# Side-chain replacements in a nanobody designed against a sigma-70 region 4 protein

The target was an RNA polymerase sigma-70 region 4 domain-containing protein.

Target sequence: MANQGASGVENADLPRTEWERLIDEWIFNERDRGILKRRLLDGITFERLAEEFDLSERHVKNIVYKGTDKIFKHI

Starting nanobody, numbered sequentially along the chain: QVQLVESGGGLVQAEGSLRLSCLVSGDLDFMFIVGWYRQAPGKQREFVARILPLGTTEYADSVRGRFTISKDNSKKTLYLQMGSLQPEDTAVYYCRLRLITSYWGQGTQVTVSS

Predicted complex (target, then binder):
């Protein structure tokens, strides 16, 4: 059953634990899970994440955009 | 730090059209889930339309086929093109950027007269 965004969940912000569950459920790559959690839940900048994971900033942004899109398809 | 400003609301006759704009300002990558919501007097705020980060659009059934959501990342602006407007579309329309926390605009009034 597709999430149409009209539910009370769509209107409310989710707690951290629910975001962690969604990331773990829909993002299979361990590195990408780490990047997403650090960016989305801890607010770490793309620049810092690129440095931390030894990736280009463009690559980190791509991981975050694709991961976020995938997660939100299930909310 | 992040500010959303809606514009384009007003009074319009049934079957008319309006285009709403939402300008996003602040030091923020435009990667949020962006969308429009509306609230009629005495009712709960309801979903209208959203765009996912990679461009997929979703609409409430009540507006599908009549409304079109779009964005311009270079201008940091979200749009809602509203056509075939009906009196039941009368509401305050809010733009929203959502991730962990939501940012909401102050809203713009749309009034559709018969």

All structures and binding effects reported here were predicted by computation, and none was measured.

## Mutant 1

Following I33→L + P53→Y + I100→V, predicted binding was essentially unaltered, and the starting design remained the current lead. L33 in CDR1 still met target F72, and V100 in CDR3 kept the hydrophobic patch of target W19, L40 and L41. In CDR2, Y53 traded packing on target T68 and D69 for Y65 and a backbone hydrogen bond to D69. Binder R98 and L99 lost target F72, possibly offsetting any gain.

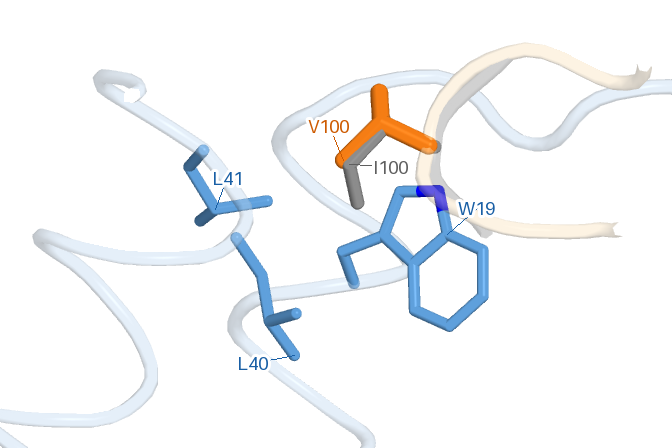
I100→V beside target W19, L40 and L41, with the old side chain gray, the new one orange and target residues blue. In every panel, a dashed line is a polar contact in that particular model; some don't hold up in repeat predictions, and the text doesn't count them.

## Mutant 2

Versus the current lead, S102→Q was predicted to bind worse. The CDR3 serine had hydrogen-bonded to target D13 through both backbone and side chain. Glutamine could not be placed reliably, but may be too long for that arrangement.

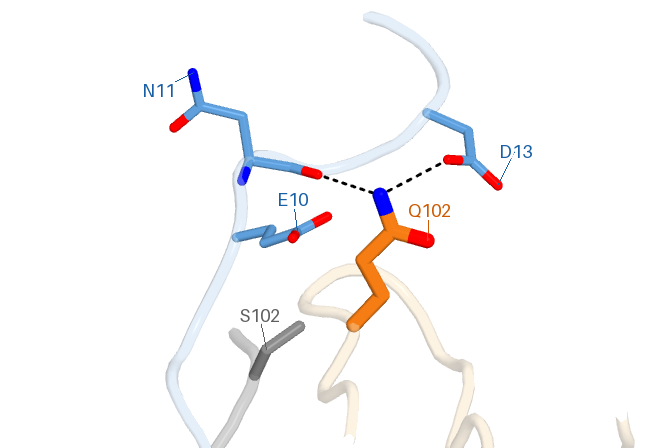
S102→Q near target E10, N11 and D13.

## Mutant 3

M31→W + L52→Y + T101→Y gave a likely poorer binder in the model. M31 in CDR1 had rested against target R39, V64 and Y65, L52 in CDR2 had met target K73, and T101 in CDR3 had grazed target D13. Three larger aromatics may have crowded the interface, although no dependable structure emerged.

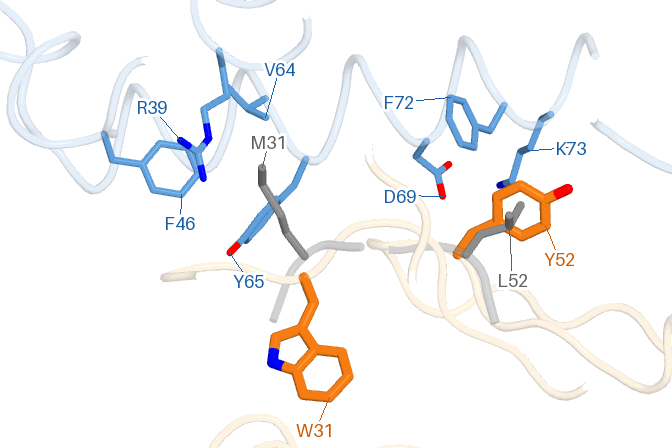
M31→W + L52→Y with target R39, V64, Y65, F72 and K73.

## Mutant 4

According to the model, T56→W + R96→S likely diminished binding. T56 in CDR2 had no stable contact, whereas R96 in CDR3 had a salt bridge to target D13 and hydrogen bonds to the backbone of target E10 and N11. The new pose was uncertain, but serine lacks arginine's charge and reach.

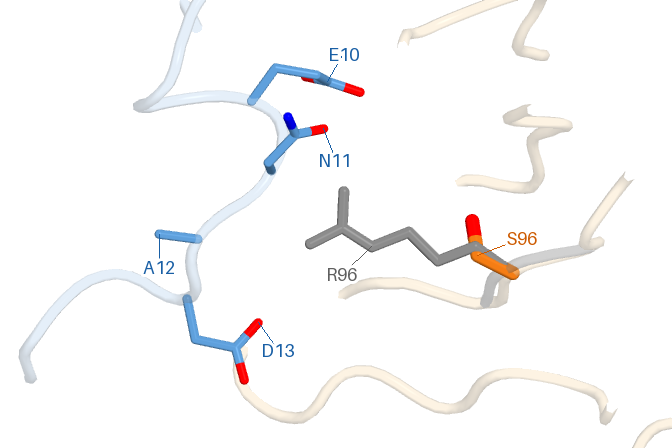
R96→S, laid onto the earlier design's pose, with target E10, N11, A12 and D13.

## Mutant 5

After R96→G + I100→H + S102→T, computed binding was reduced. These CDR3 replacements removed the arginine that paired with target D13, put a polar ring in place of the isoleucine facing target W19, L40 and L41, and added a branch at position 102. Their contributions were not separable, and the geometry was unresolved.

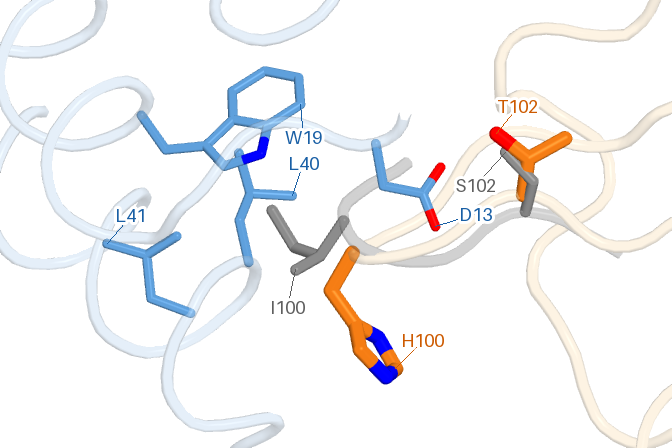
I100→H + S102→T, laid onto the earlier design's pose, with target D13, W19, L40 and L41.

## Mutant 6

Compared with the current lead, L54→E + T101→V was predicted to bind far worse. L54 in CDR2 had lain against target Y65, K66 and D69, while binder T101 made little contact. No reliable pose was obtained, but a carboxylate beside target D69 would plausibly be repelled.

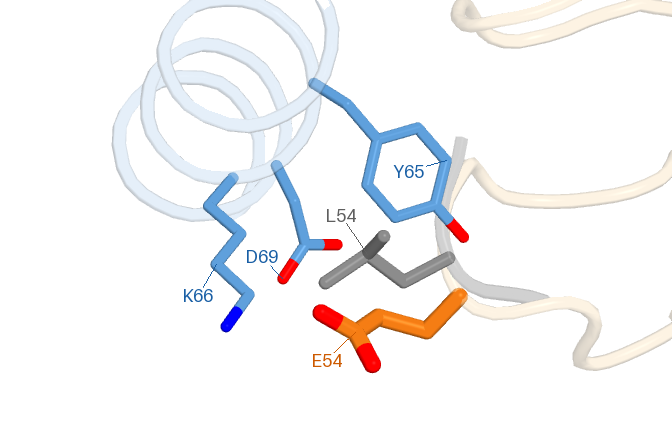
L54→E beside target Y65, K66 and D69.

## Mutant 7

P53→A + T56→S in CDR2 gave a better predicted binder, which became the current lead. A53 met target Y65 and formed a backbone hydrogen bond to target D69, perhaps using the amide hydrogen that proline lacks. Tyrosine had made the same contacts in mutant 1 without a net gain, so they may not be the whole explanation. Binder S56 brushed target K73, I33 gained target T68, and L99 lost target L40 and F72.

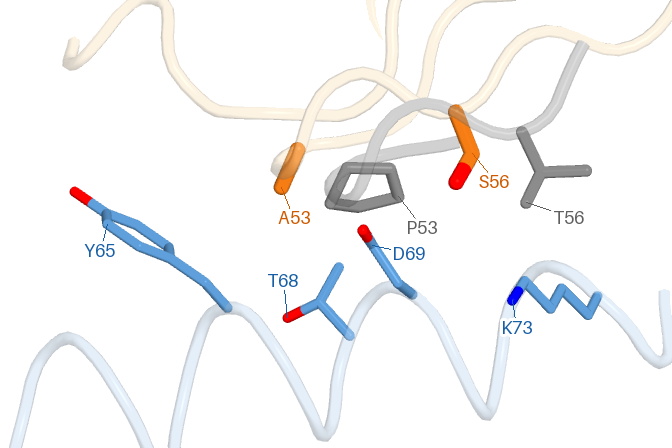
P53→A + T56→S with target Y65, T68, D69 and K73.

## Mutant 8

The model indicated that I33→L + L99→D likely weakened binding. L33 kept target F72 but lost T68. In CDR3, L99 had only skimmed target W19, and D99 found no steady partner. A charge near this hydrophobic surface may have been costly.

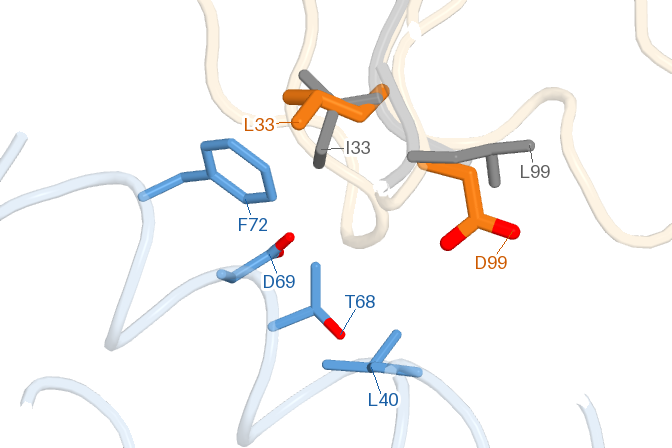
I33→L + L99→D with target L40, T68, D69 and F72.

## Mutant 9

Following D29→E + R98→S, predicted binding fell. E29 in CDR1 preserved the salt bridge to target R39 and reached target F46. S98 in CDR3 still met target F72 but lost the hydrogen bond to the target A12 backbone. The pose shifted, and the salt bridge from binder R96 to target D13 disappeared, suggesting a wider disturbance.

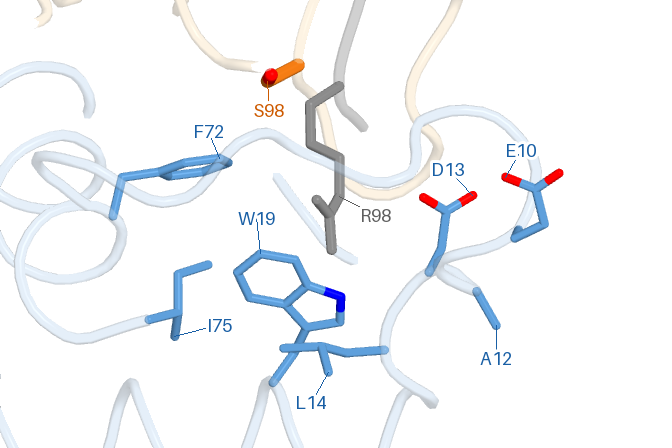
R98→S with target E10, A12, D13, F72 and I75.

## Mutant 10

Versus the current lead, L52→F + I100→V was predicted to bind better, and both replacements were kept. F52 added target F72 to its contacts with D69 and K73, consistent with a ring covering more of the helix. V100 met target L40 as well as W19 and L41. Binder S56 gained a hydrogen bond to target K73, although D29 lost its salt bridge to target R39.

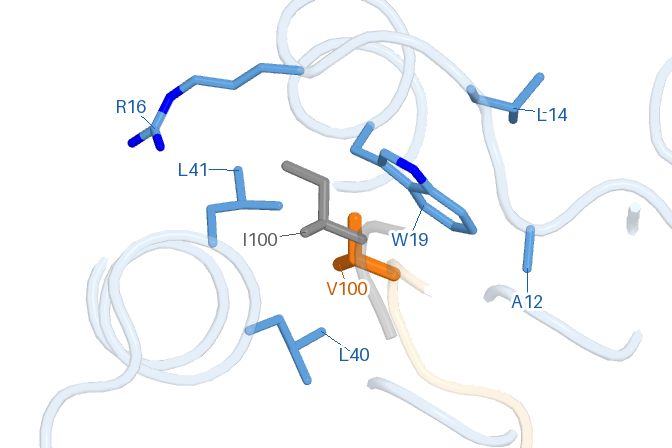
I100→V among target L14, W19, L40 and L41.

## Mutant 11

F30→L + V100→L yielded a poorer predicted binder. Neither residue at CDR1 position 30 held a steady contact. L100 retained target W19 and L41 but lost L40, suggesting that this patch suited the compact valine better.

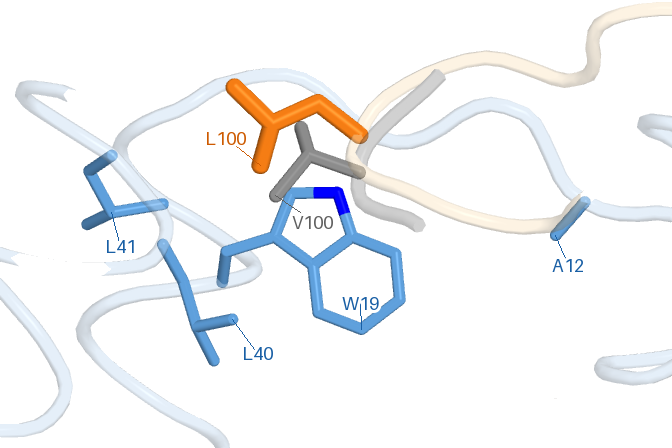
V100→L with target A12, W19, L40 and L41.

## Mutant 12

In the model, I33→L alone likely enhanced binding, and it was carried forward. Both isomers contacted target F72. Elsewhere, binder S102 gained a hydrogen bond to target D13 and V100 lost target L41. These small changes did not clearly explain the gain.

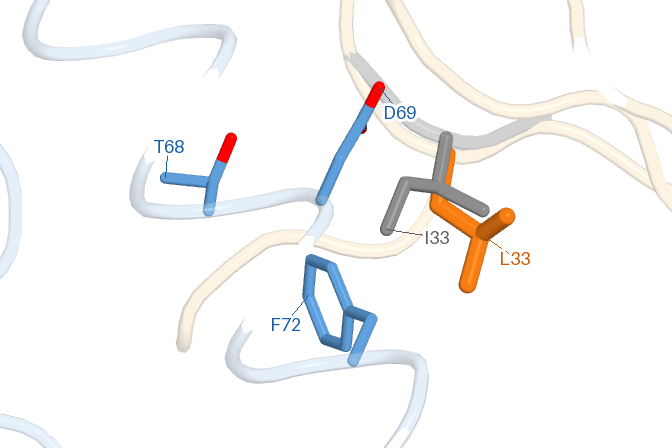
I33→L beside target T68, D69 and F72.

## Mutant 13

After F32→H + L54→Y + S102→A, computed binding was greatly reduced. F32 in CDR1 had occupied a largely nonpolar surface formed by target L40, V64, Y65 and T68, which histidine may suit poorly. Tyrosine added bulk at a position facing target Y65 and K66, and alanine removed the hydroxyl bonded to target D13. The mutant's placement remained uncertain.

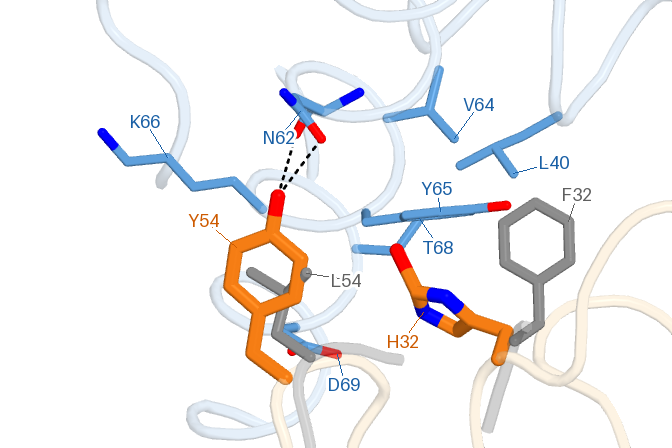
F32→H + L54→Y with target L40, V64, Y65, K66, T68 and D69.

## Mutant 14

Against the current lead, F32→D + R98→Q + V100→I was expected to bind far worse. Aspartate replaced a well-packed ring with a charge, and glutamine replaced the arginine contacting target A12 and F72. Isoleucine had been accommodated at position 100 earlier, so the other two seemed likelier causes, though no trustworthy pose was available.

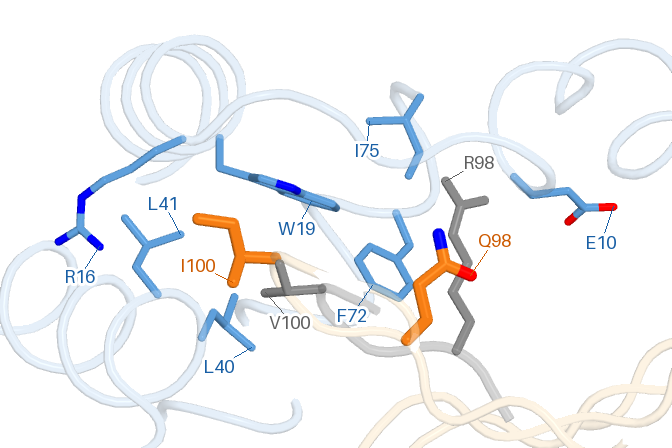
R98→Q + V100→I with target W19, L40, L41, F72 and I75.

## Mutant 15

F32→L alone produced a likely poorer binder in the model. Leucine kept target Y65 but gave up L40, V64 and T68. In this background, the smaller side chain apparently left the site underfilled.

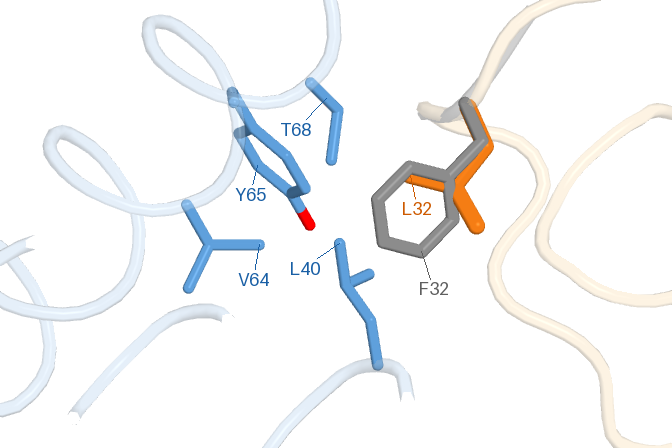
F32→L with target L40, V64, Y65 and T68.

## Mutant 16

The model suggested that F32→M + F52→G greatly diminished binding. M32 retained only target L40, while G52 lost target F72 and K73 and scarcely reached D69. Binder S56 also lost its hydrogen bond to target K73. Removing both rings probably stripped away too much packing.

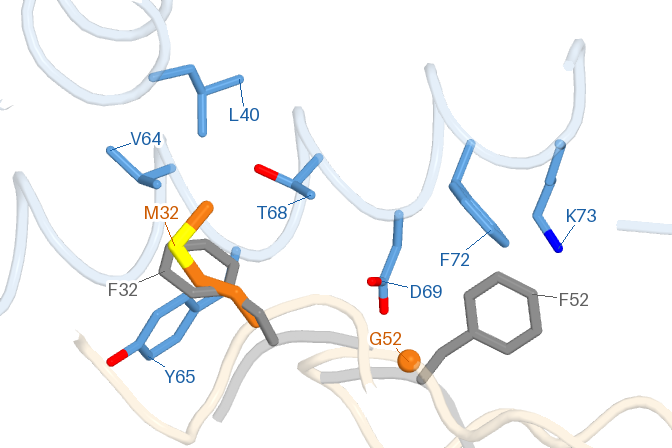
F32→M + F52→G with target L40, Y65, D69, F72 and K73.

## Mutant 17

Following F30→L + F32→L + L99→N, predicted binding was greatly enhanced, and this mutant became the current lead. Unlike F30, L30 engaged target R39 and F46. L32 settled against target Y65, T68 and F72, while N99 gave up target L40 and lightly touched W19 and F72. Binder D29 left target Y65, regained its salt bridge to target R39 and added a backbone hydrogen bond there.

F32→L had scored poorly alone, as had F30→L alongside V100→L. The gain therefore appeared to depend on the combination, possibly through a rearrangement of CDR1.

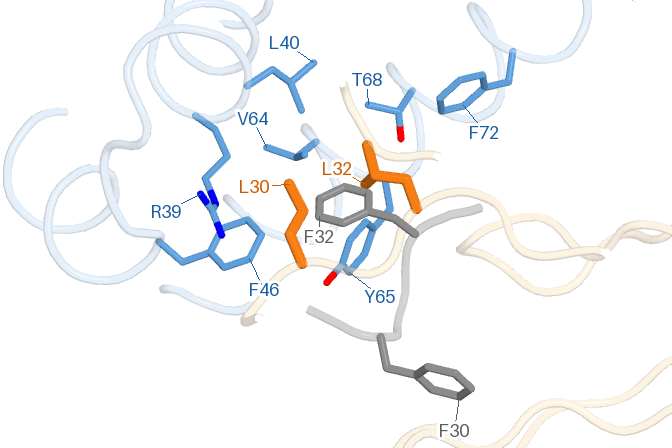
F30→L + F32→L with target R39, F46, Y65, T68 and F72.

## Mutant 18

Versus the current lead, L32→D was predicted to bind far worse. Aspartate abandoned target Y65, T68 and F72 for a salt bridge with target R39. The pose shifted, and binder L30 lost target F46. The new ion pair apparently could not repay the lost hydrophobic packing.

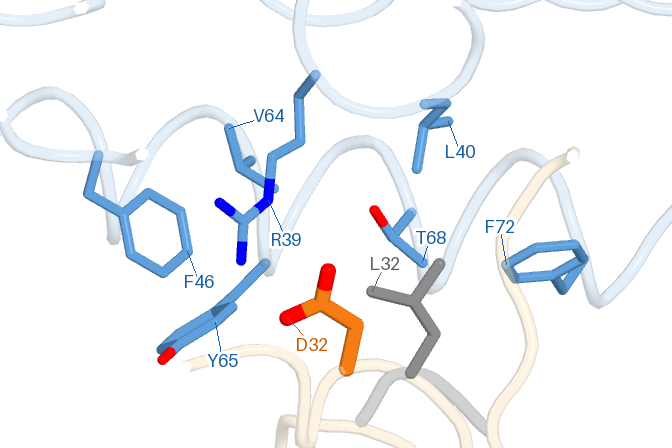
L32→D with target R39, F46, Y65, T68 and F72.

## Mutant 19

E58→D + S102→N was predicted to be on par with the current lead and was not adopted. E58 in CDR2 had been marginally in contact with target M1 and K73, and D58 had no steady partner. N102 kept the backbone hydrogen bond to target D13 and added one through its side chain, without evident net benefit.

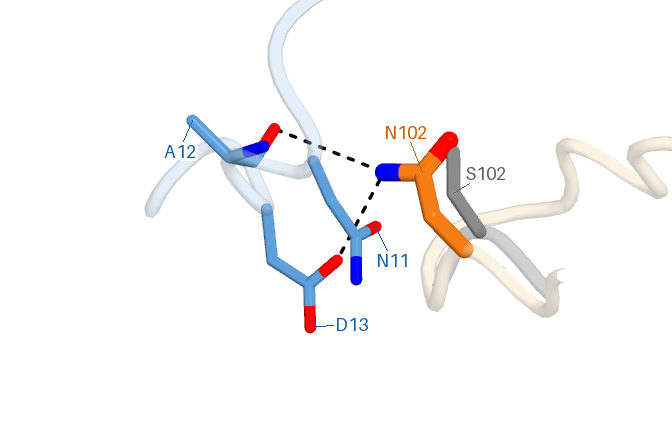
S102→N near target N11, A12 and D13.

## Final design

Mutant 17 was the best design overall and was predicted to bind far better than the starting nanobody. It carried F30→L + F32→L + I33→L + L52→F + P53→A + T56→S + L99→N + I100→V, and its interface was modelled with confidence.

Final sequence: QVQLVESGGGLVQAEGSLRLSCLVSGDLDLMLLVGWYRQAPGKQREFVARIFALGSTEYADSVRGRFTISKDNSKKTLYLQMGSLQPEDTAVYYCRLRNVTSYWGQGTQVTVSS

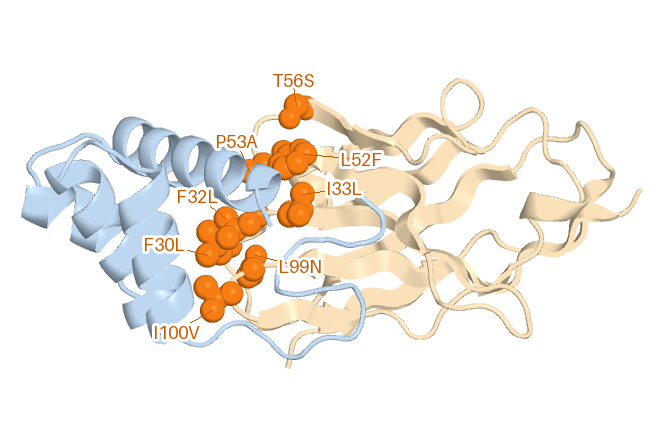
The final complex, with the target pale blue, the binder pale orange and side chains that differ from the start as orange spheres.

## What the target favored

The predictions favored hydrophobic coverage of the target helix running through Y65, T68, F72 and K73. The binder supplied this with leucines at 32, 33 and 54 and phenylalanine at 52, while the backbones of A53 and L54 hydrogen-bonded to target D69. Nearby, an acidic residue at 29 paired with target R39, and L30 covered target R39 and F46. Leucine at 32 was favored over phenylalanine only together with L30 and N99.

In CDR3, the predictions favored a compact valine at 100 against target W19 and L40, arginine at 98 against target F72 and I75, and a short polar residue, serine or asparagine, at 102 beside target D13.

The clearest things to avoid were aspartate at binder position 32 and glutamine at 102. Acidic residues at 54 or 99, glycine at 52, and loss of R96 or R98 were also disfavored, although each was tested only alongside other replacements.